User: The target is the bacterial addiction module toxin RelE: MTYRILYTEEAARRIGKLDKAVKERVGKAIKKLSEQPELGKRLTGLLSDRWSYRVGDWRILYKVKKNEVLILILTVGHRREVYDL

The starting antibody Fv is: VH: QVQLQQSGPRLVRPSQTLSLTCAISGDSISTEHGLWSWIRQSPSRGLEWLGRTAWDDEWRNKYAVSVESRITVNPDTSRNQFTLQLNSVTPEDTALYYCALAQAGSPDLIIFEYWGQGTLVTVSS VL: QSALTQPASVSGSPGQSITISCTGTSSDVGRYKYVHWYQQHPDKAPKVLLYEVSIRPSGVSSRFSGSKSGNTASLTISGLQAEDQADYHCQSALSSRRIVFGGGTKLTVL

Here is the predicted structure of the unmutated complex.
Amino acid sequence: MTYRILYTEEAARRIGKLDKAVKERVGKAIKKLSEQPELGKRLTGLLSDRWSYRVGDWRILYKVKKNEVLILILTVGHRREVYDL
Amino acid sequence: QVQLQQSGPRLVRPSQTLSLTCAISGDSISTEHGLWSWIRQSPSRGLEWLGRTAWDDEWRNKYAVSVESRITVNPDTSRNQFTLQLNSVTPEDTALYYCALAQAGSPDLIIFEYWGQGTLVTVSS
Amino acid sequence: QSALTQPASVSGSPGQSITISCTGTSSDVGRYKYVHWYQQHPDKAPKVLLYEVSIRPSGVSSRFSGSKSGNTASLTISGLQAEDQADYHCQSALSSRRIVFGGGTKLTVL
């Protein structure tokens, strides 16, 4: 079962700004998620409807809507934007 | 389910170091996406985020610009707790100090879901 | 001074509706994408009342609603009750190191 992928405006903008190598890795990861949406780690608490998938130093944040067979890509972020040194 | 219990002294002399501890139950400090944070509250400044530590393959710290030269937030995995250390305090550091746990959904989506009970710290000679 | 401006106090009578505003600076227009609201009763820690502008956690009454237009988020309390008397704080983040709370609003129920 392959999920349809939708992007928020923010996600599309951030993906468009990635360098070519990172964009290709993120693209492959999103394709993988479309086939296996639960490969990421689920957030807890109030944000438990969200998942995070790791691609090197990058994170893909998304929602899985099983009833609609849909993944909504919320954003893509570097660790430095949330967890940087 | 997560509970945060604070401890530490309530009176600190100017120029000394303020130290507080936050003990965690109901979850591990090493849980992913957790931002183990310190926030203080005073009548003049309201709620003020001070900083946090987070586990992401290593411990990563972030501090508010206003205190970054004086603050350290340290995890202690063996005791499942984290500490605040604020150096060189003045009376303007008198406040009610909270530890808090936030989940990070993205850089601009940070929500403080769990809070400690608060510790009123007075900085006075 | 806070980058998010709230009124210092508001008041209302039981059964009325009141609104508390939370306004970012004009130079940061569009920067405060998500606004969260915390309710704080006397001698208690804050608790999440609304998140992502308008989402209610489980257990929060539908009398609490939120909206955002431009650079201003609003918290509305309908059917005001005595237990709503508390401090209300808005909060947002521009990044993991720029977490900002509003100055807080004391709600008095008369």
């Amino acid at each position: 079962m392959t999920y349809r992928i939708l992007y928020t405006e923010e996600a599309a903008r951030r993906i468009g700004k990635l360098d070519k190598a990172v964009k290709e890795r993120v693209g492959k990861a999103i394709k993988k998620l479309s086939e296996q949406p639960e490969l990421g780690k689920r957030l807890t608490g109030l944000l438990s409807d969200r998942w995070s998938y790791r691609v090197g130093d990058w994170r893909i944040l998304y929602k899985v809507k099983k009833n609609e067979v849909l993944i909504l890509i919320l954003t893509v972020g570097h660790r430095r934007e949330v967890y940087d040194l | 389910q997560v509970q945060l219990q604070q401890s530490g002294p309530r009176l600190v002399r100017p120029s000394q170091t303020l130290s507080l501890t936050c003990a965690i139950s109901g979850d591990s400090i090493s849980t992913e996406h957790g931002l183990w944070s310190w926030i203080r509250q005073s009548p003049s400044r309201g709620l003020e985020w001070l900083g946090r530590t987070a586990w992401d393959d290593e411990w990563r710290n972030k501090y508010a610009v206003s205190v970054e030269s004086r603050i350290t937030v340290n995890p202690d995995t063996s005791r499942n707790q984290f500490t605040l250390q604020l150096n060189s305090v003045t009376p303007e550091d008198t406040a009610l100090y909270y530890c808090a746990l936030a989940q990070a959904g993205s850089p601009d989506l940070i929500i403080f879901e769990y809070w400690g009970q608060g510790t009123l710290v007075t900085v006075s000679s | 001074q806070s980058a998010l401006t709230q009124p210092a106090s508001v008041s209302g009578s039981p059964g009325q509706s009141i609104t508390i505003s939370c306004t970012g600076t004009s130079s940061d227009v569009g920067r405060y994408k998500y606004v969260h609201w915390y309710q704080q009763h006397p001698d208690k820690a804050p608790k999440v009342l609304l998140y992502e502008v308008s989402i209610r956690p489980s257990g929060v009454s539908s009398r609490f609603s939120g909206s955002k237009s431009g650079n201003t988020a609003s918290l509305t309390i309908s059917g005001l009750q005595a237990e709503d008397q508390a401090d209300y704080h808005c909060q947002s983040a521009l990044s993991s190191r720029r977490i900002v709370f509003g100055g807080g609003t004391k709600l008095t129920v008369l």

Where do they meet?

Reply: The site on RelE includes a loop from Lys41 to Leu47, a basic cluster of Arg54, Arg59 and Arg79, and the tail from Glu81 to Leu85. All structures and binding outcomes here are computed, not measured. Numbering is sequential along each chain. Antibody residues are marked VH or VL, and unmarked residues are RelE's. Each mutant is compared with the working design, the best so far.

User: Judge VH Arg60Lys with VH Ala104Arg. The original arginine touches Asp84 and Leu85 near Arg79; the alanine grazes Leu43 and Leu47. Does binding drop?

Reply: No, predicted binding holds steady, and neither replacement is kept. VH Lys60 retains only Leu85, and VH Arg104 makes little contact. Less repulsion from Arg79 may offset lost contacts with Tyr83.

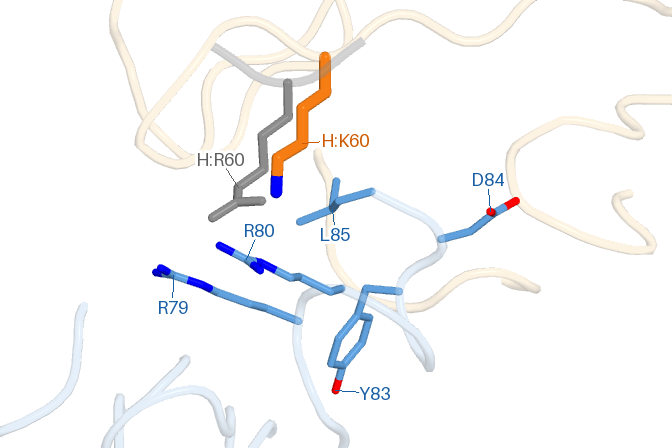
VH Arg60Lys near Arg79, Asp84 and Leu85, with the old side chain gray, the new orange and target residues blue. Dashes in these pictures mark polar contacts in a single prediction; the text follows the consensus of the predictions, so the two can differ.

User: Quick check on VH Glu32Asp, Ser106Phe and Ile111Arg. The originals pair with Lys41, graze Val82 and rest against Leu47, respectively. Gain, loss or wash?

Reply: A large predicted loss, with no reliable binding arrangement. A charge beside hydrophobic Leu47 may be costly, though no replacement is isolated.

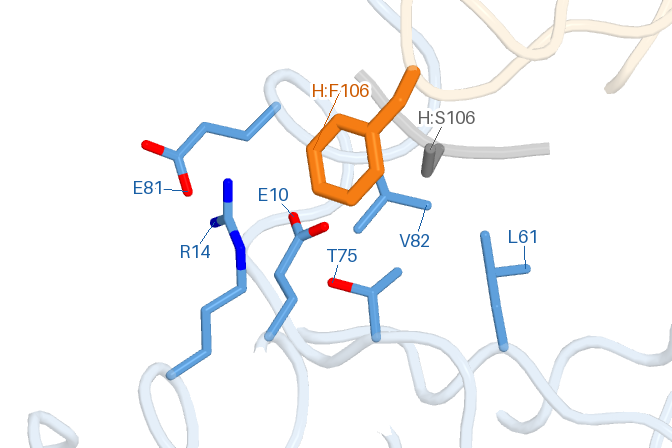
VH Ser106Phe near Glu81 and Val82.

User: What verdict would you give VH Ala104Val with VH Ile111Arg? The alanine skims Leu43 and Leu47; the isoleucine contacts Leu47.

Reply: Very unfavourable; predicted binding falls sharply, and the complex is again uncertain. The shared arginine suggests VH position 111 needs a nonpolar side chain.

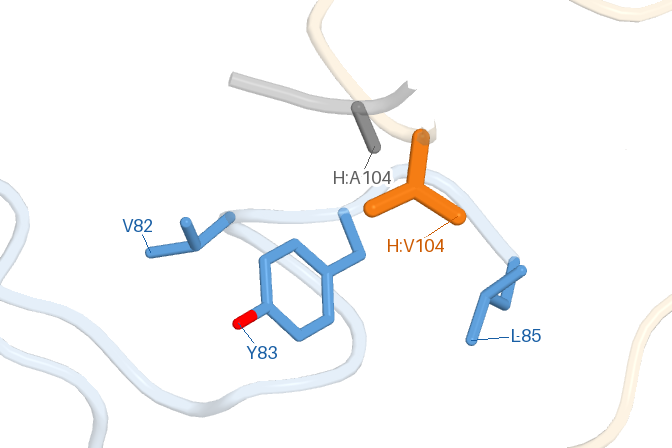
VH Ala104Val near Val82, Tyr83 and Leu85.

User: Does VH Glu113Ala with VL Tyr51Ile sacrifice binding strength? Both originals touch Leu46 and hydrogen-bond to its backbone.

Reply: Yes, predicted strength falls. Both new side chains still touch Leu46 but cannot hydrogen-bond, which probably loosens the hold on this loop.

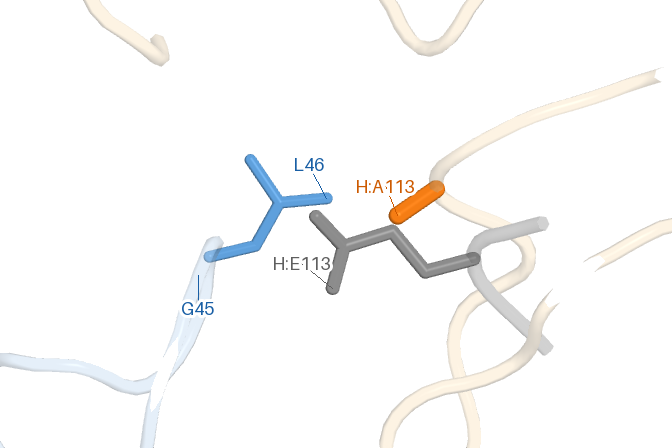
VH Glu113Ala beside Gly45 and Leu46.

User: Judge VH Asp56Glu, VH Arg60Ser and VL Tyr51Lys. The aspartate pairs with all three clustered arginines, the arginine touches the tail, and the tyrosine holds Leu46. Does binding drop?

Reply: Yes, steeply in the prediction, leaving no dependable structure. Glutamate keeps the charge but may be too long, though either accompanying replacement could be responsible.

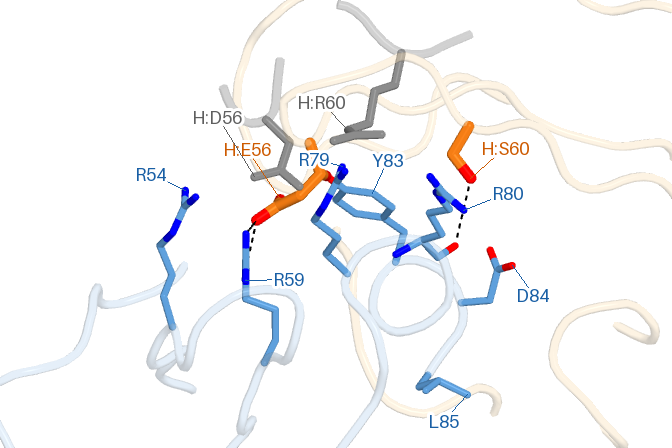
VH Asp56Glu and Arg60Ser near Arg54, Arg59, Arg79 and Asp84.

User: Quick check on VH His33Tyr with VH Leu109Asn. The histidine touches Leu43 and hydrogen-bonds to Tyr83; the leucine meets Leu47. Gain, loss or wash?

Reply: A predicted wash, so the working design stays. VH Tyr33 lies against Lys41 and Ser52, perhaps compensating as VH Asn109 leaves Leu47 and only brushes Arg50.

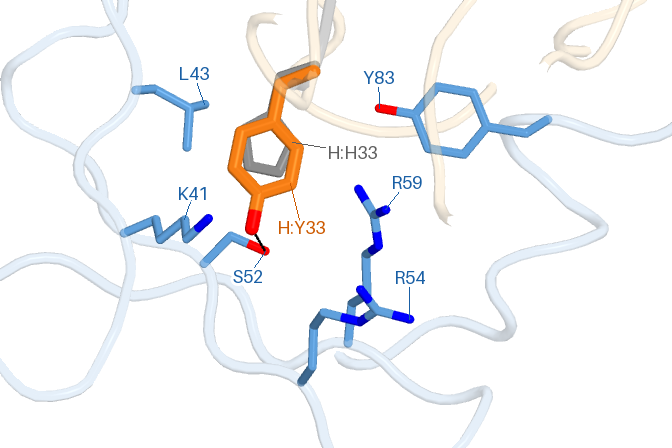
VH His33Tyr near Lys41, Leu43, Ser52 and Tyr83.

User: What is your verdict on VH Gln103Arg with VH Ala104Leu? The glutamine hydrogen-bonds to Thr44; the alanine hardly reaches Leu43 and Leu47.

Reply: Favourable; predicted binding goes up, and this becomes the working design. The antibody shifts. VH Arg103 keeps the hydrogen bond and lies along Thr44, Gly45 and Leu47, while VH Leu104 reaches Tyr83 and Leu85. Their combined packing seems to outweigh VH Asp56 losing Arg54 and Arg59.

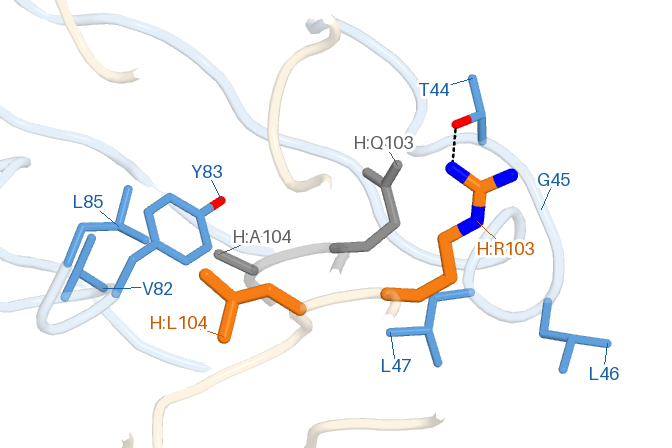
VH Gln103Arg and Ala104Leu near Thr44, Leu47, Tyr83 and Leu85.

User: Do VH Ser30Thr, VH Gly34Asn and VL Ser96His sacrifice strength? Only the VL serine makes steady contact, hydrogen-bonding to Asp84.

Reply: No, predicted strength improves, and all three carry forward. VL His96 rests against Val82 and Tyr83 and bonds to the Val82 backbone. VH Asn34 grazes Thr44, and VH Thr30 stays clear. As the antibody shifts again, VH Glu32 pairs with Arg54 and VH Asp56 regains the whole cluster. The histidine ring plausibly suits the tail, but its contribution is not isolated.

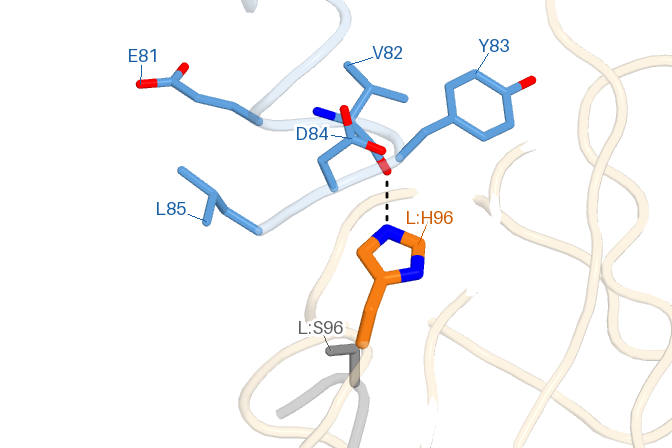
VL Ser96His near Val82, Tyr83 and Asp84.

User: Judge VH Thr31Gln with VL Tyr51Phe. The threonine brushes Thr44; the tyrosine touches Leu46 and bonds to its backbone. Does binding drop?

Reply: No, it is predicted to hold steady, and neither is kept. VH Gln31 remains peripheral. VL Phe51 loses the hydrogen bond but still covers Leu46, suggesting the ring matters more than the hydroxyl.

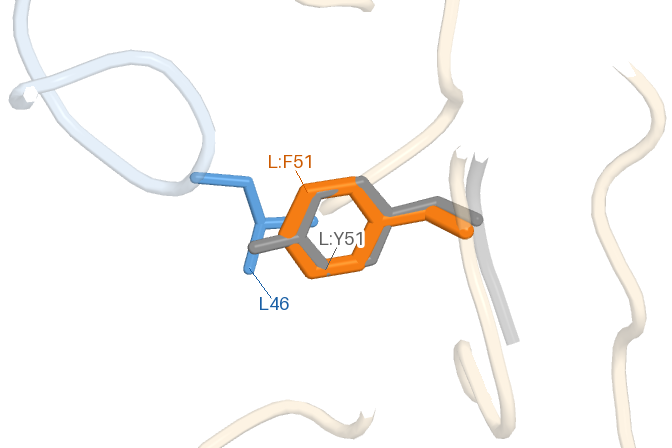
VL Tyr51Phe beside Leu46.

User: Quick check on VH His33Met, Asn34His and Asp56Tyr. The original histidine contacts Leu43, Ser52 and Tyr83, the asparagine skims Thr44, and the aspartate bridges the cluster. Gain, loss or wash?

Reply: A large predicted loss, without a trustworthy placement. Putting a bulky neutral ring where an acid meets the arginines is one likely cause.

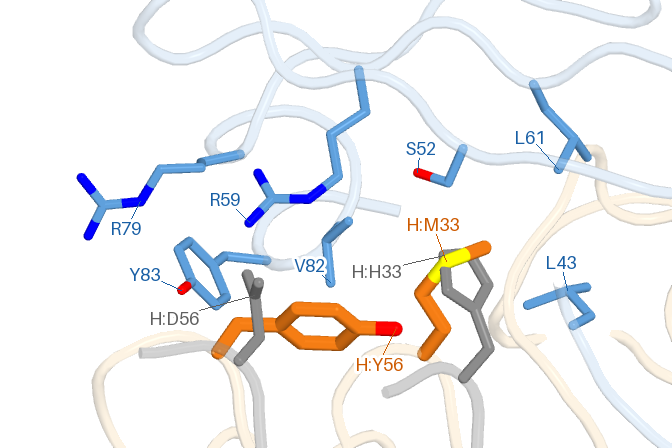
VH Asp56Tyr and His33Met near Ser52, Arg59, Arg79 and Tyr83.

User: What verdict goes to VH Arg103Val, Leu104Ser and Glu113Asp? The arginine holds Thr44 and Leu47, the leucine Val82 and Tyr83, and the glutamate Gly45 and Leu46.

Reply: Unfavourable; predicted binding goes down. VH Asp113 keeps the backbone bond to Leu46, but VH Val103 loses the bond to Thr44 and VH Ser104 leaves the tail. Those losses are the likelier causes.

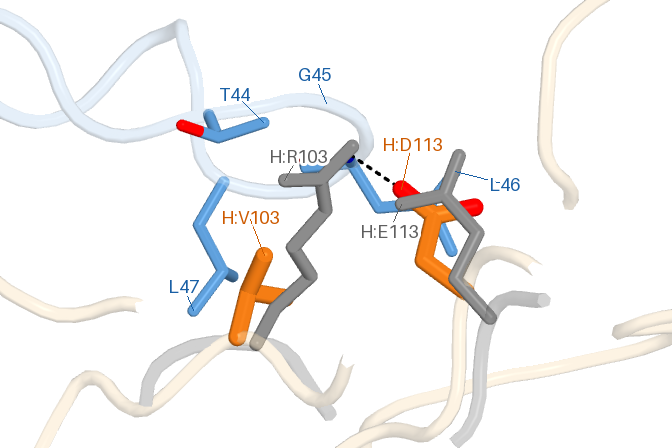
VH Arg103Val and Glu113Asp along Thr44 to Leu47.

User: On this working design, does VH His33Tyr with VH Leu109Asn sacrifice strength? The histidine now touches Leu43 and hydrogen-bonds to Ser52 and, through its backbone, Tyr83. The leucine still meets Leu47.

Reply: No, predicted strength improves, and both join the working design. VH Tyr33 keeps those contacts, VH Asn109 just reaches Arg50, and VL His96 gains a bond to the Tyr83 backbone. The contacts explain little of the gain, but the antibody's shifted position may be why a previously neutral pair now helps.

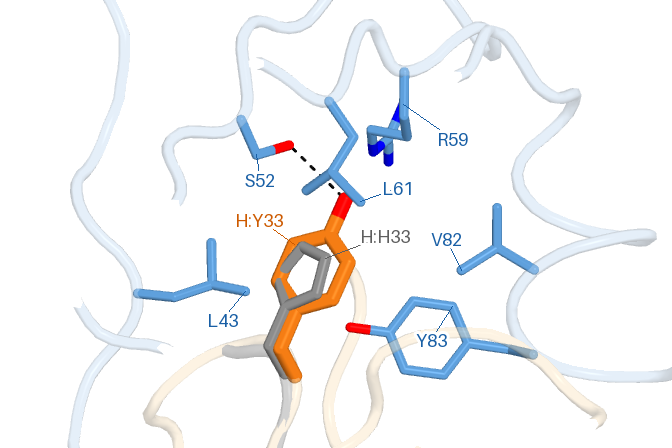
VH His33Tyr near Leu43, Ser52 and Tyr83.

User: Judge VH Arg103Thr with VH Pro107His. The arginine bonds to Thr44 and touches Leu47; the proline sits against Val82. Does binding drop?

Reply: Yes, predicted binding drops sharply. VH Thr103 keeps only Leu47, and VH His107 meets Glu81 instead of Val82. The pair probably loosens both loop and tail.

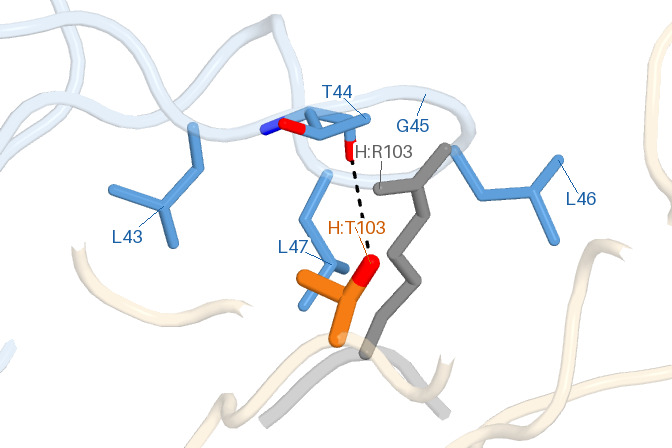
VH Arg103Thr near Thr44 and Leu47.

User: Quick check on VH Arg52Ser with VH Glu58Arg. The original arginine bonds to the Tyr83 backbone; the glutamate pairs with Arg79. Gain, loss or wash?

Reply: A predicted loss. Neither new residue makes lasting contact. Serine is probably too short, and arginine carries the same charge as Arg79.

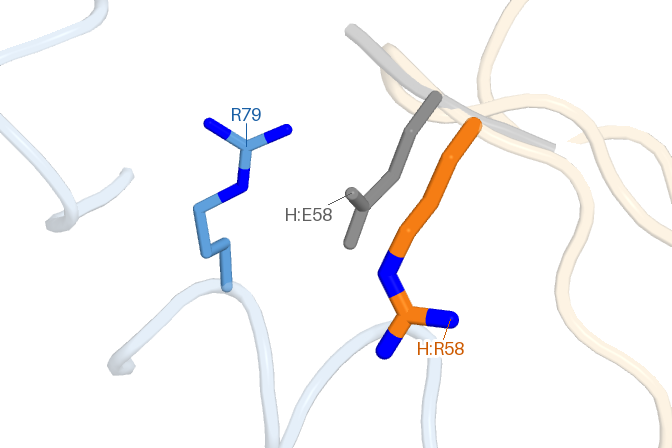
VH Glu58Arg near Arg79.

User: What is the verdict on VH Tyr33Lys with VH Glu58Asp? The tyrosine contacts Leu43, Ser52 and Tyr83; the glutamate bridges to Arg79.

Reply: Unfavourable; modelled binding goes down. VH Asp58 preserves the salt bridge, while VH Lys33 keeps only Leu43, so losing the ring and the hydrogen bonds seems the likelier cost.

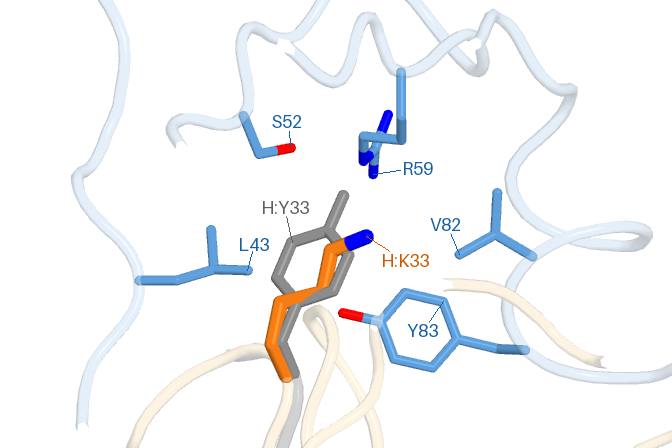
VH Tyr33Lys near Leu43, Ser52 and Tyr83.

User: Does VH Arg103Val with VL His96Ser sacrifice strength? The arginine holds Thr44 and Leu47; the histidine lies along Val82 to Leu85, bonding to the tail's backbone.

Reply: Yes, much predicted strength is sacrificed. VH Val103 keeps only Leu47 and VL Ser96 only Asp84. These shorter side chains apparently cannot span the same surfaces.

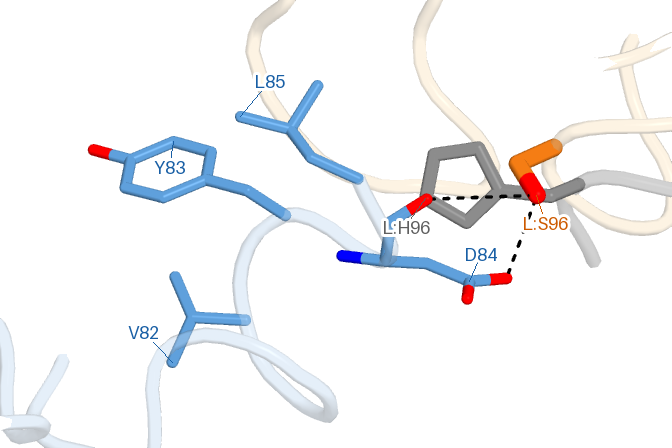
VL His96Ser beside Val82 to Leu85.

User: Judge VH Asp56Gln with VH Asp57Trp. The first aspartate pairs with the whole cluster, the second with Arg54. Does binding drop?

Reply: Yes, predicted binding falls steeply, and no convincing complex emerges. Removing both acids probably leaves the arginines poorly compensated, and tryptophan may add crowding.

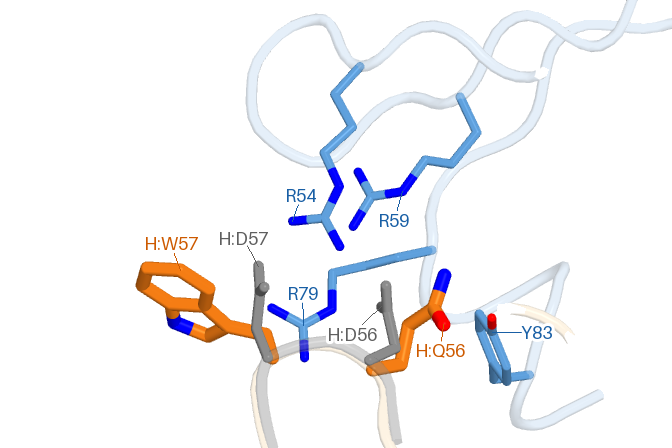
VH Asp56Gln and Asp57Trp, laid onto the working design's pose, near Arg54, Arg59 and Arg79.

User: Quick check on VH Thr31Ser, VH Tyr33Glu and VL His96Pro. The threonine grazes Thr44, the tyrosine contacts Leu43, Ser52 and Tyr83, and the histidine holds the tail. Gain, loss or wash?

Reply: A large predicted loss. VH Ser31 makes no steady contact, VH Glu33 pairs with Arg59 instead of the old partners, and VL Pro96 merely brushes Glu81 and Asp84. The new salt bridge apparently cannot replace the lost packing and hydrogen bonds, especially as VH Asp56 loses Arg59.

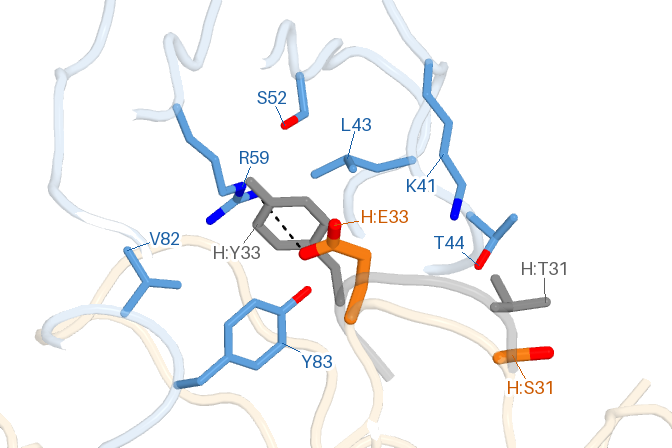
VH Tyr33Glu and Thr31Ser near Leu43, Thr44, Ser52 and Arg59.

User: Which design ranks best overall?

Reply: The one carrying VH Ser30Thr, His33Tyr, Gly34Asn, Gln103Arg, Ala104Leu and Leu109Asn, plus VL Ser96His. Its predicted binding is far better than the start's, and its interface is modelled with confidence.

Its sequence is: VH: QVQLQQSGPRLVRPSQTLSLTCAISGDSITTEYNLWSWIRQSPSRGLEWLGRTAWDDEWRNKYAVSVESRITVNPDTSRNQFTLQLNSVTPEDTALYYCALARLGSPDNIIFEYWGQGTLVTVSS VL: QSALTQPASVSGSPGQSITISCTGTSSDVGRYKYVHWYQQHPDKAPKVLLYEVSIRPSGVSSRFSGSKSGNTASLTISGLQAEDQADYHCQSALSHRRIVFGGGTKLTVL

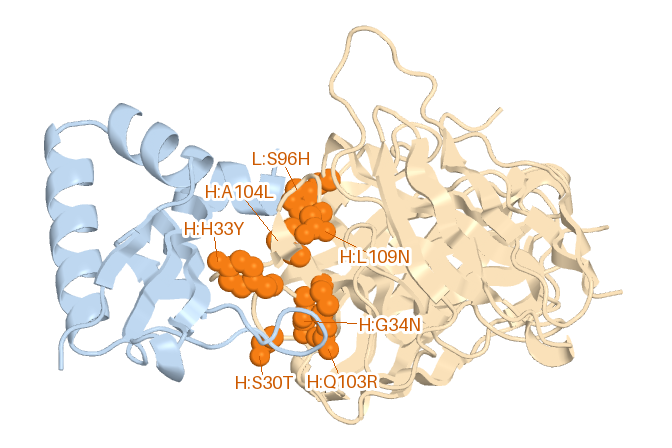
The whole complex, with RelE pale blue, the antibody pale orange and side chains that differ from the start as orange spheres.

User: What does this target want from a binder?

Reply: The predictions favour holding three patches together, although grouped replacements make each position's role an inference.

At the arginine cluster, they favour acids: aspartate at VH 56, supported by VH 32, 57 and 58. Nearby, VH 33 suits a hydrogen-bonding ring such as tyrosine against Leu43 and Ser52.

Along the loop, they favour a long arginine at VH 103 reaching Thr44 and Leu47, a nonpolar VH 111 against Leu47, and, at Leu46, a hydrogen-bond acceptor at VH 113 and an aromatic ring at VL 51.

At the tail, they favour leucine at VH 104 and proline at VH 107 for nonpolar packing, with VL His96 and VH Arg52 bonding to the target's backbone.

They disfavour removing or reversing the acids facing the cluster, putting a charged side chain at VH 33 or 111, and shortening the side chains that reach the loop and tail.